User: Which surface does the binder cover on this MbcA/ParS/Xre antitoxin family protein from Pseudomonadaceae?

Target: MGSADGYLSAAMSLQASEVFCRLVETLDALLELYEGDLEGALRWLTAPNVVLANERPVELLATEAGTRAVQQAIHAIEYGLPV

Starting antibody Fv: VH: QVQLVQSGAEVKKPGASVKVSCKASGYTFTIKQISWVRQAPGQGLEWMGVIIDEDKTHYAQKLQGRVTMTTDTSTSTAYMELRSLRSDDTAVYYCARFLRIRAGVWGQGTTVTVSS VL: DIQMTQSPSSLSASVGDRVTITCRASEDIDSFLSWYQQKPGKAPKLLIYAADTLETGVPSRFSGSGSGTDFTLTISSLQPEDFATYYCQQGLSGITFGQGTKLEIK

Modelled complex:
């Protein structure tokens, strides 16, 4: 883990872990919104969404800013708030 | 299994106020995210607003200033008060638990009649 | 506000008929669309949510389809107990109901 290749592999693994954590957190919020309907939650996560400028939420999770936008959209939808 | 049980029918005069209750019962349930929906005779469903928790409400624009929604967590009861009643407020008033995607739990409705 | 327009406003059909009711949103609402059945004197009953997902206990003759702005409720073989008014409801931005479709059984 001390070589240049090991550093790059570790860095890529850390980035993948961060994206995976954001995916898990987002899916958890969606499952609360969908009351455990995993199929519905996954459809929302993977489909273009008008409230997110027609982006796919799963693709937005690659960044912290994108994840915040997704989480804010889920929150607004959950409470029946205008977006 | 959650149930929402509403208070009984009311007859009011124009200018009065009405306060309808909506009590949650069944499995352990925190009274949150209760929406109120009304239906005038022969008409469709009109969303009035939502109380998310004790401090967070969002009301339909047409009713802003005349409606107040509250909860009492100790009794698992939500309340909707409509002030300055007019005859076109005659309707059946429903409470419902809206989880964004669906409203699977509705109260039985409370008839409010506003007449001189 | 997102406006929901149902079509037709009313219709009559016979037992066994296939019935289709449509709902159009003024804006793209993704799949945040629910269908309700309401019989006289009763609270609305949820039939379908997320555009196409059947609520538990609802007969399989009911189905939903669509996404975006155009949605359809279908009853594949109409039964006498299906006499009711049907409402669509969007939940993407605020909550808005369609004006209703009254289904009369001949």
């Amino acid at each position: 883990m001390g070589s240049a290749d090991g550093y790059l592999s570790a860095a890529m693994s850390l980035q993948a872990s961060e994206v995976f954590c954001r995916l898990v957190e987002t899916l958890d919020a969606l499952l609360e919104l969908y009351e455990g309907d995993l199929e519905g939650a996954l459809r929302w996560l993977t489909a273009p969404n008008v409230v997110l400028a027609n982006e796919r939420p799963v693709e937005l999770l690659a960044t912290e800013a994108g994840t915040r936008a997704v989480q804010q959209a889920i929150h607004a939808i959950e409470y029946g708030l205008p977006v | 299994q959650v149930q929402l049980v509403q208070s009984g029918a009311e007859v009011k005069k124009p200018g009065a106020s009405v306060k309808v209750s909506c009590k949650a019962s069944g499995y352990t349930f925190t009274i949150k995210q209760i929406s109120w929906v009304r239906q005038a005779p022969g008409q469709g469903l009109e969303w009035m607003g939502v109380i998310i928790d004790e401090d967070k409400t969002h009301y339909a624009q047409k009713l802003q200033g005349r409606v107040t929604m509250t909860t009492d967590t100790s009794t698992s009861t939500a309340y909707m008060e409509l002030r300055s009643l007019r005859s076109d407020d005659t309707a059946v008033y429903y409470c419902a638990r809206f989880l964004r995607i669906r409203a699977g739990v509705w109260g039985q409705g409370t008839t409010v009649t506003v007449s001189s | 506000d997102i406006q929901m327009t149902q079509s037709p406003s009313s219709l009559s059909a016979s037992v066994g008929d296939r019935v289709t009711i449509t709902c159009r949103a003024s804006e793209d609402i993704d799949s945040f669309l629910s269908w309700y059945q309401q019989k006289p004197g009763k609270a609305p009953k949820l039939l379908i949510y997320a555009a196409d997902t059947l609520e538990t206990g609802v007969p399989s003759r009911f189905s939903g389809s669509g996404s975006g702005t155009d949605f359809t409720l279908t009853i594949s073989s109409l039964q006498p107990e299906d006499f009711a008014t049907y409402y669509c409801q969007q939940g993407l931005s605020g909550i808005t109901f369609g004006q209703g479709t009254k289904l009369e059984i001949k």

Expert: The site spans target Glu32 to Glu35 and His75 to Val83, mixing helix and loop. Structures and outcomes here are all computed, not measured. HC and LC mark the binder's heavy and light chains, each numbered sequentially; other residues are the target's.

User: Would it bind better or worse after HC Ile52 to Lys and LC Asp30 to Glu?

Expert: Neither, predicted binding is similar. Both designs lack a reliable pose, so contacts explain nothing. The start remains the incumbent.

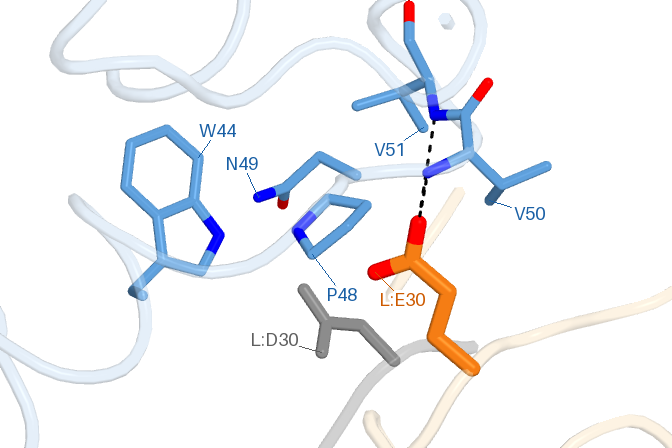
LC Asp30 to Glu near target Trp44 and Pro48 to Val51, with old side chain gray, new orange and target blue. These views use one predicted model apiece and draw its polar contacts as dashes; the discussion ignores those that don't recur across predictions.

User: What happens to affinity with HC Ile52 to Leu, LC Asp30 to Trp and LC Thr53 to Tyr?

Expert: Predicted affinity falls. Placement is still uncertain, leaving the cause unclear.

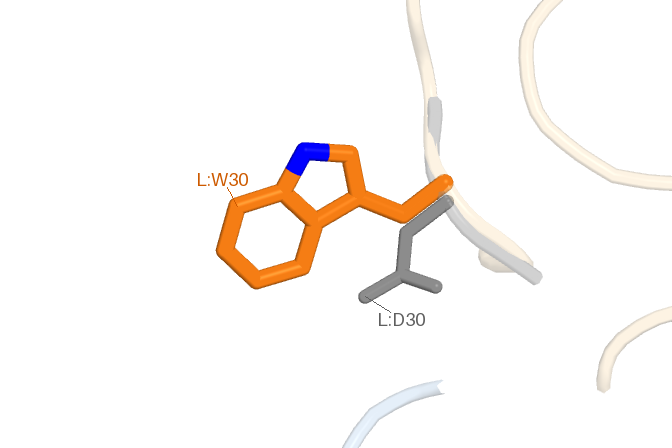
LC Asp30 to Trp, with the old binder overlaid on the new pose.

User: How does a mutant with HC Lys32 to Asp, HC Lys56 to Ser and LC Ser93 to Asn compare?

Expert: It exceeds the incumbent's predicted binding and replaces it. A credible pose emerges, with LC Asn93 in CDR-L3 lying against Val83 and hydrogen-bonding to its backbone. Neither HC position makes lasting contact, though removing the lysines could matter indirectly.

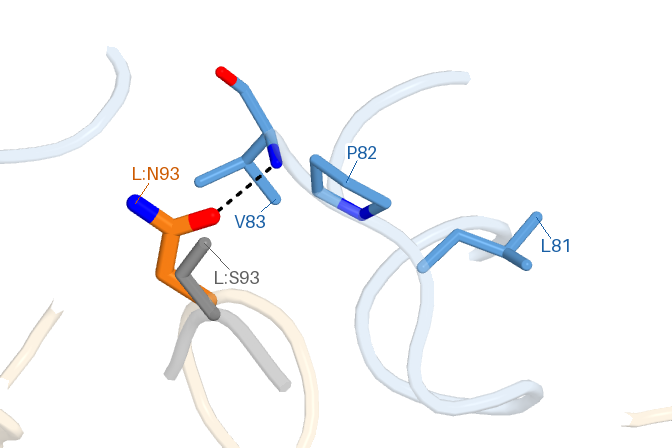
LC Ser93 to Asn beside target Leu81, Pro82 and Val83.

User: Is HC Phe98 to Lys with LC Leu92 to Met the better binder?

Expert: Yes, predicted better, and both carry forward. In CDR-H3, HC Phe98 has no stable contact, whereas lysine hydrogen-bonds to the backbone of Ile77 and Glu78, plausibly suiting exposed carbonyls at a helix end. LC residue 92 shifts from Ile77 to Val51, and HC Ile101 gains Leu33. Neither mutation is tested alone.

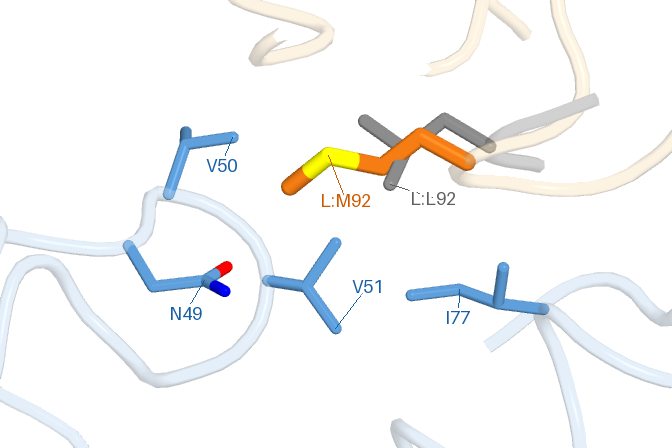
LC Leu92 to Met near target Val51 and Ile77.

User: Would ordering HC Ile52 to Leu with LC Gly94 to Leu give me a better binder?

Expert: No, a far worse one is expected. The incumbent's HC Ile52 rests against Tyr79 and Leu81, while LC Gly94 shares a backbone hydrogen bond with Leu81. The mutant has no dependable pose; either mutation might disrupt that close fit.

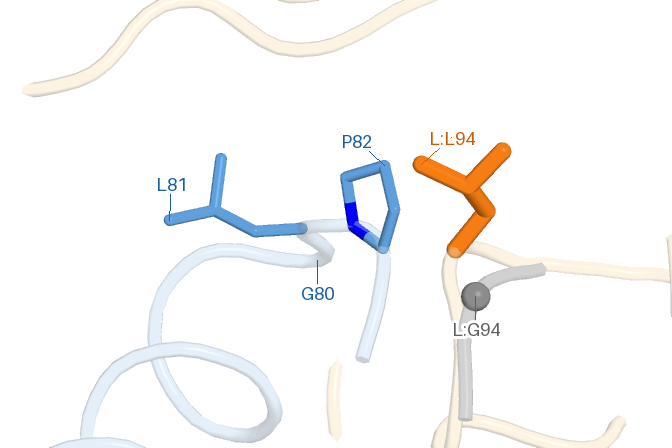
LC Gly94 to Leu beside target Gly80, Leu81 and Pro82.

User: Does HC Ile101 to Thr bind less well?

Expert: No, it is predicted to bind better and becomes the incumbent. Isoleucine leans on Leu33; threonine only grazes Leu33 and Ile77. LC Asp30 gains a hydrogen bond to Tyr34 and LC Met92 moves to Ile77, although contacts with Trp44, Val51 and the Ile77 backbone go. The smaller side chain may let neighboring loops settle.

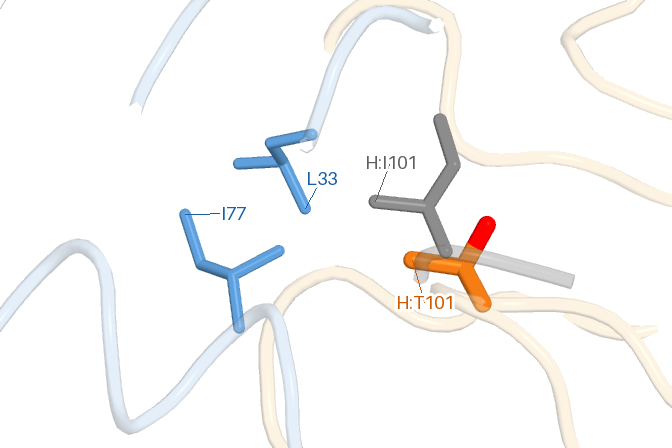
HC Ile101 to Thr near target Leu33 and Ile77.

User: Better or worse after HC His58 to Ile and LC Ser31 to Gln?

Expert: Far worse, by prediction. HC His58 in CDR-H2 covers Leu81 and Pro82, but isoleucine keeps only Leu81. LC Gln31 presses on Tyr34, which serine merely brushes, while LC Asp30 loses its packing there. A new salt bridge from HC Arg100 to Glu78 apparently cannot compensate.

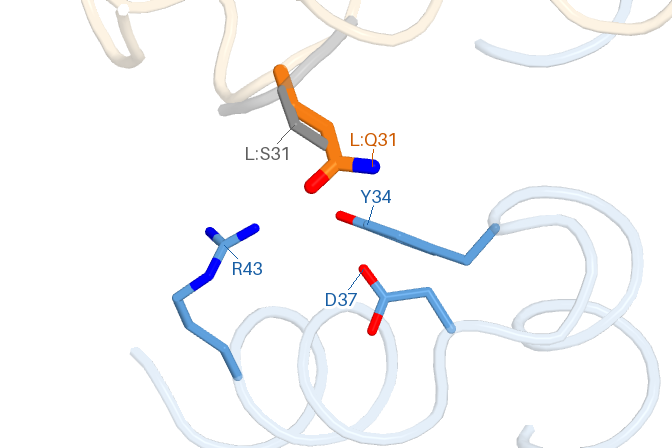
LC Ser31 to Gln near target Tyr34, Asp37 and Arg43.

User: What does HC His58 to Leu alone do to affinity?

Expert: Computed affinity falls sharply, and the pose becomes unreliable. With the isoleucine result, this suggests that histidine's flat, polar ring fits Leu81 and Pro82 better than a branched aliphatic group does.

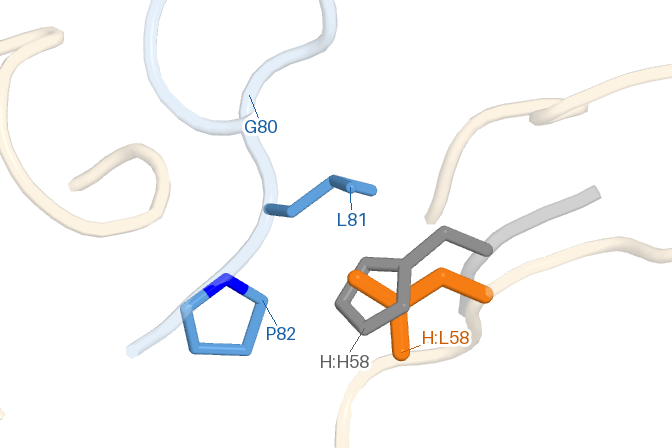
HC His58 to Leu beside target Gly80, Leu81 and Pro82.

User: Do LC Ser31 to Asp, LC Gly91 to Ser and LC Met92 to Gln together retain binding?

Expert: They fall far short in the prediction. LC positions 31 and 91 remain marginal contacts, while polar glutamine loosens methionine's hold on hydrophobic Ile77. LC Asp30 loses Tyr34, and HC Arg100 gives up packing against Glu35 while pairing with Glu78. Blame cannot be divided.

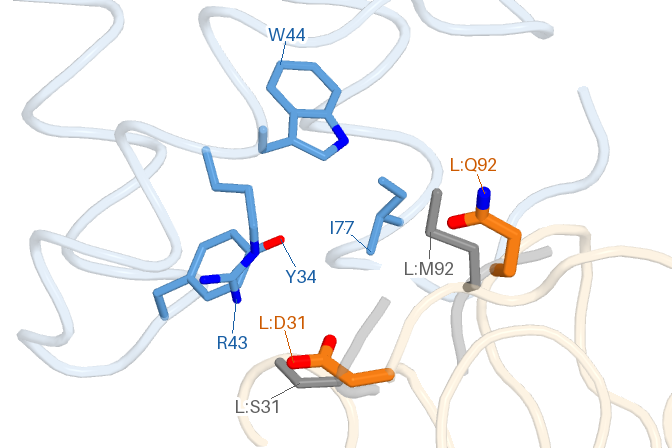
LC Ser31 to Asp and LC Met92 to Gln near target Tyr34, Arg43 and Ile77.

User: Is HC Gln33 to Asn with LC Thr53 to Leu predicted better?

Expert: Yes, predicted better, making a new incumbent. The shorter HC Asn33 keeps Tyr79. In CDR-L2, leucine reaches Glu35, probably along its carbon chain, where threonine has no consistent contact. HC Thr101 settles against Ile77. These gains seemingly outweigh losing the HC Lys98 bond to Glu78, the HC Arg102 salt bridge to Glu35 and HC Arg100's packing there.

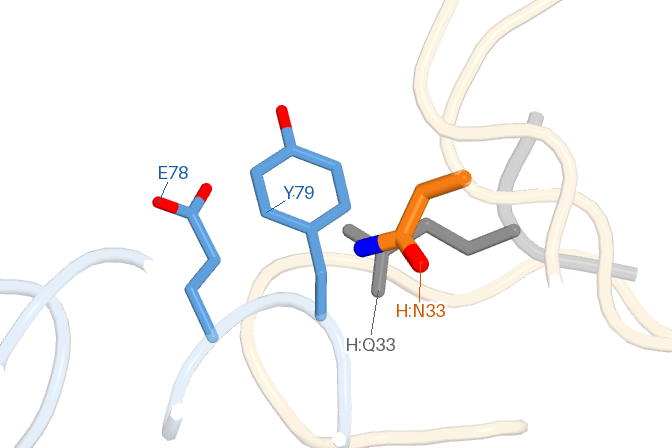
HC Gln33 to Asn beside target Glu78 and Tyr79.

User: Would ordering HC Thr101 to Ile improve on that?

Expert: No, expect a far worse binder. Isoleucine touches Leu33 and Tyr34 as well as threonine's partner Ile77, but the pose changes. Threonine is favored in both directions, suggesting limited room here.

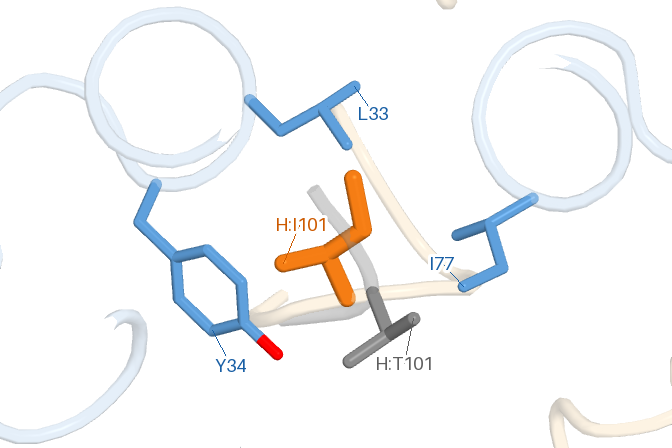
HC Thr101 to Ile near target Leu33, Tyr34 and Ile77, with the old binder overlaid on the new pose.

User: Does HC Asn33 to Arg with LC Gly94 to Pro bind less well?

Expert: Yes, much less well as modelled. Arginine keeps Tyr79 and adds a salt bridge to Glu78, and other polar contacts return. But proline, lacking an amide hydrogen, loses glycine's bond to Leu81 and only skims Gly80. LC Asn93 releases Val83, and HC Thr101 releases Ile77. A distorted CDR-L3 is plausible, though arginine may contribute.

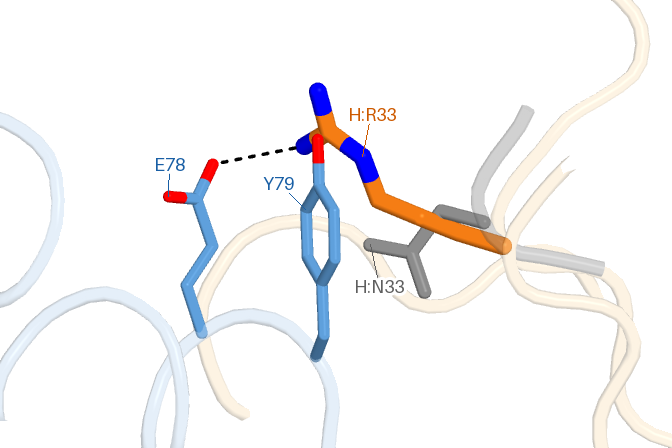
HC Asn33 to Arg beside target Glu78 and Tyr79.

User: Better or worse after HC Ile34 to Leu?

Expert: Neither, predicted binding is similar, so the incumbent stays. Neither version of this CDR-H1 residue steadily touches the target.

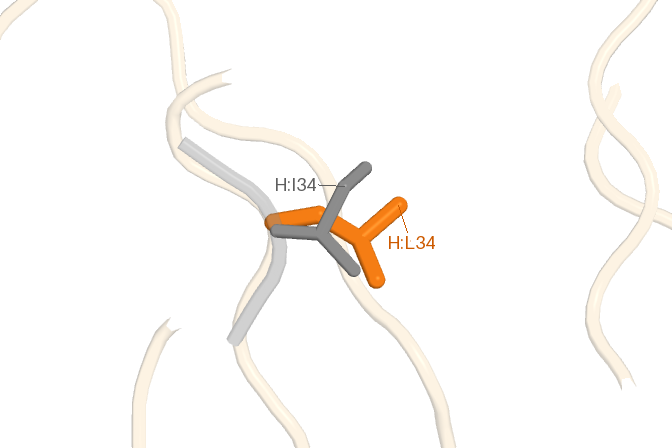
HC Ile34 to Leu, with no target residue nearby.

User: What happens to affinity with HC Ala103 to Leu and LC Ile95 to Val?

Expert: Predicted affinity holds steady, and the incumbent stays. HC position 103 remains out of contact. Shorter valine eases off Gly80, and the LC Gly94 bond and some packing on Val83 and Ile77 disappear. HC Lys98 perhaps compensates by engaging Ile77, Glu78 and Tyr79.

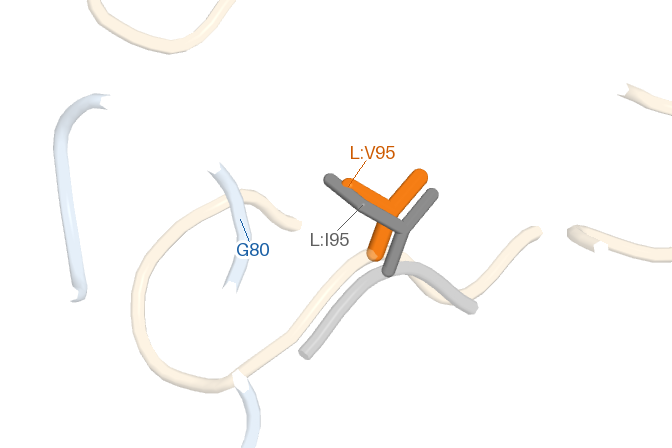
LC Ile95 to Val beside target Gly80.

User: How do HC Ile52 to Phe, LC Phe32 to Arg and LC Tyr49 to His compare with the incumbent?

Expert: Their predicted binding falls far short, with no trustworthy pose. In the incumbent, HC Ile52 meets Tyr79 and Leu81, LC Phe32 spans Leu33, Tyr34 and Ile77, and framework LC Tyr49 lies against Glu35. Putting charge on that hydrophobic patch could be costly, but no mutation is isolated.

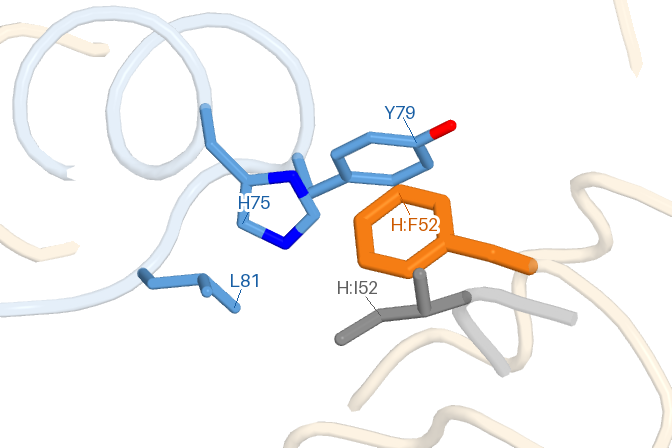
HC Ile52 to Phe near target His75, Tyr79 and Leu81, with the mutant overlaid on the earlier pose.

User: Which design is best overall?

Expert: The one carrying HC Asp32, Asn33, Ser56, Lys98 and Thr101 with LC Leu53, Met92 and Asn93. It has a confident modelled interface and far better predicted binding than the start.

Final design: VH: QVQLVQSGAEVKKPGASVKVSCKASGYTFTIDNISWVRQAPGQGLEWMGVIIDEDSTHYAQKLQGRVTMTTDTSTSTAYMELRSLRSDDTAVYYCARKLRTRAGVWGQGTTVTVSS VL: DIQMTQSPSSLSASVGDRVTITCRASEDIDSFLSWYQQKPGKAPKLLIYAADLLETGVPSRFSGSGSGTDFTLTISSLQPEDFATYYCQQGMNGITFGQGTKLEIK

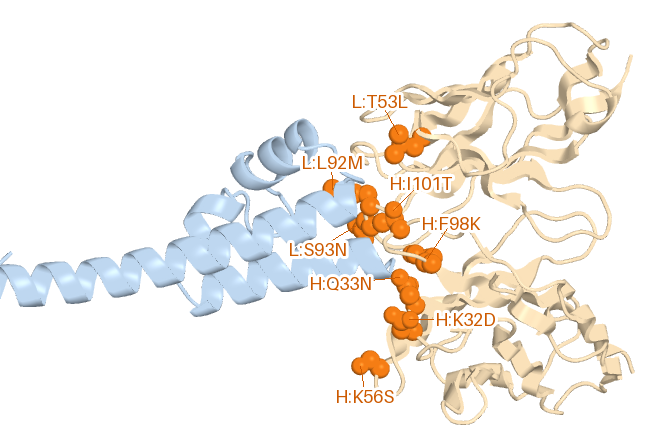
The final complex, target pale blue and binder pale orange, with mutated side chains as orange spheres.

User: What does this target want from a binder?

Expert: Around Tyr79 to Val83, the predictions favor a compact amide at HC Asn33, hydrophobic HC Ile52 and LC Ile95, the ring of HC His58, and hydrogen bonds from LC Asn93 and Gly94 to the target backbone. Around Leu33, Tyr34 and Ile77, they favor aromatic LC Phe32, hydrogen-bonding LC Asp30 and small HC Thr101. Glu35 takes packing from LC Tyr49 and Leu53 and a salt bridge from HC Arg100, which also bonds to the Glu32 backbone.

They disfavor branched aliphatics at HC position 58, isoleucine at HC position 101 and, less certainly, replacing LC Gly94. Avoid chasing salt bridges to Glu78, since every mutant gaining one is predicted to bind far worse.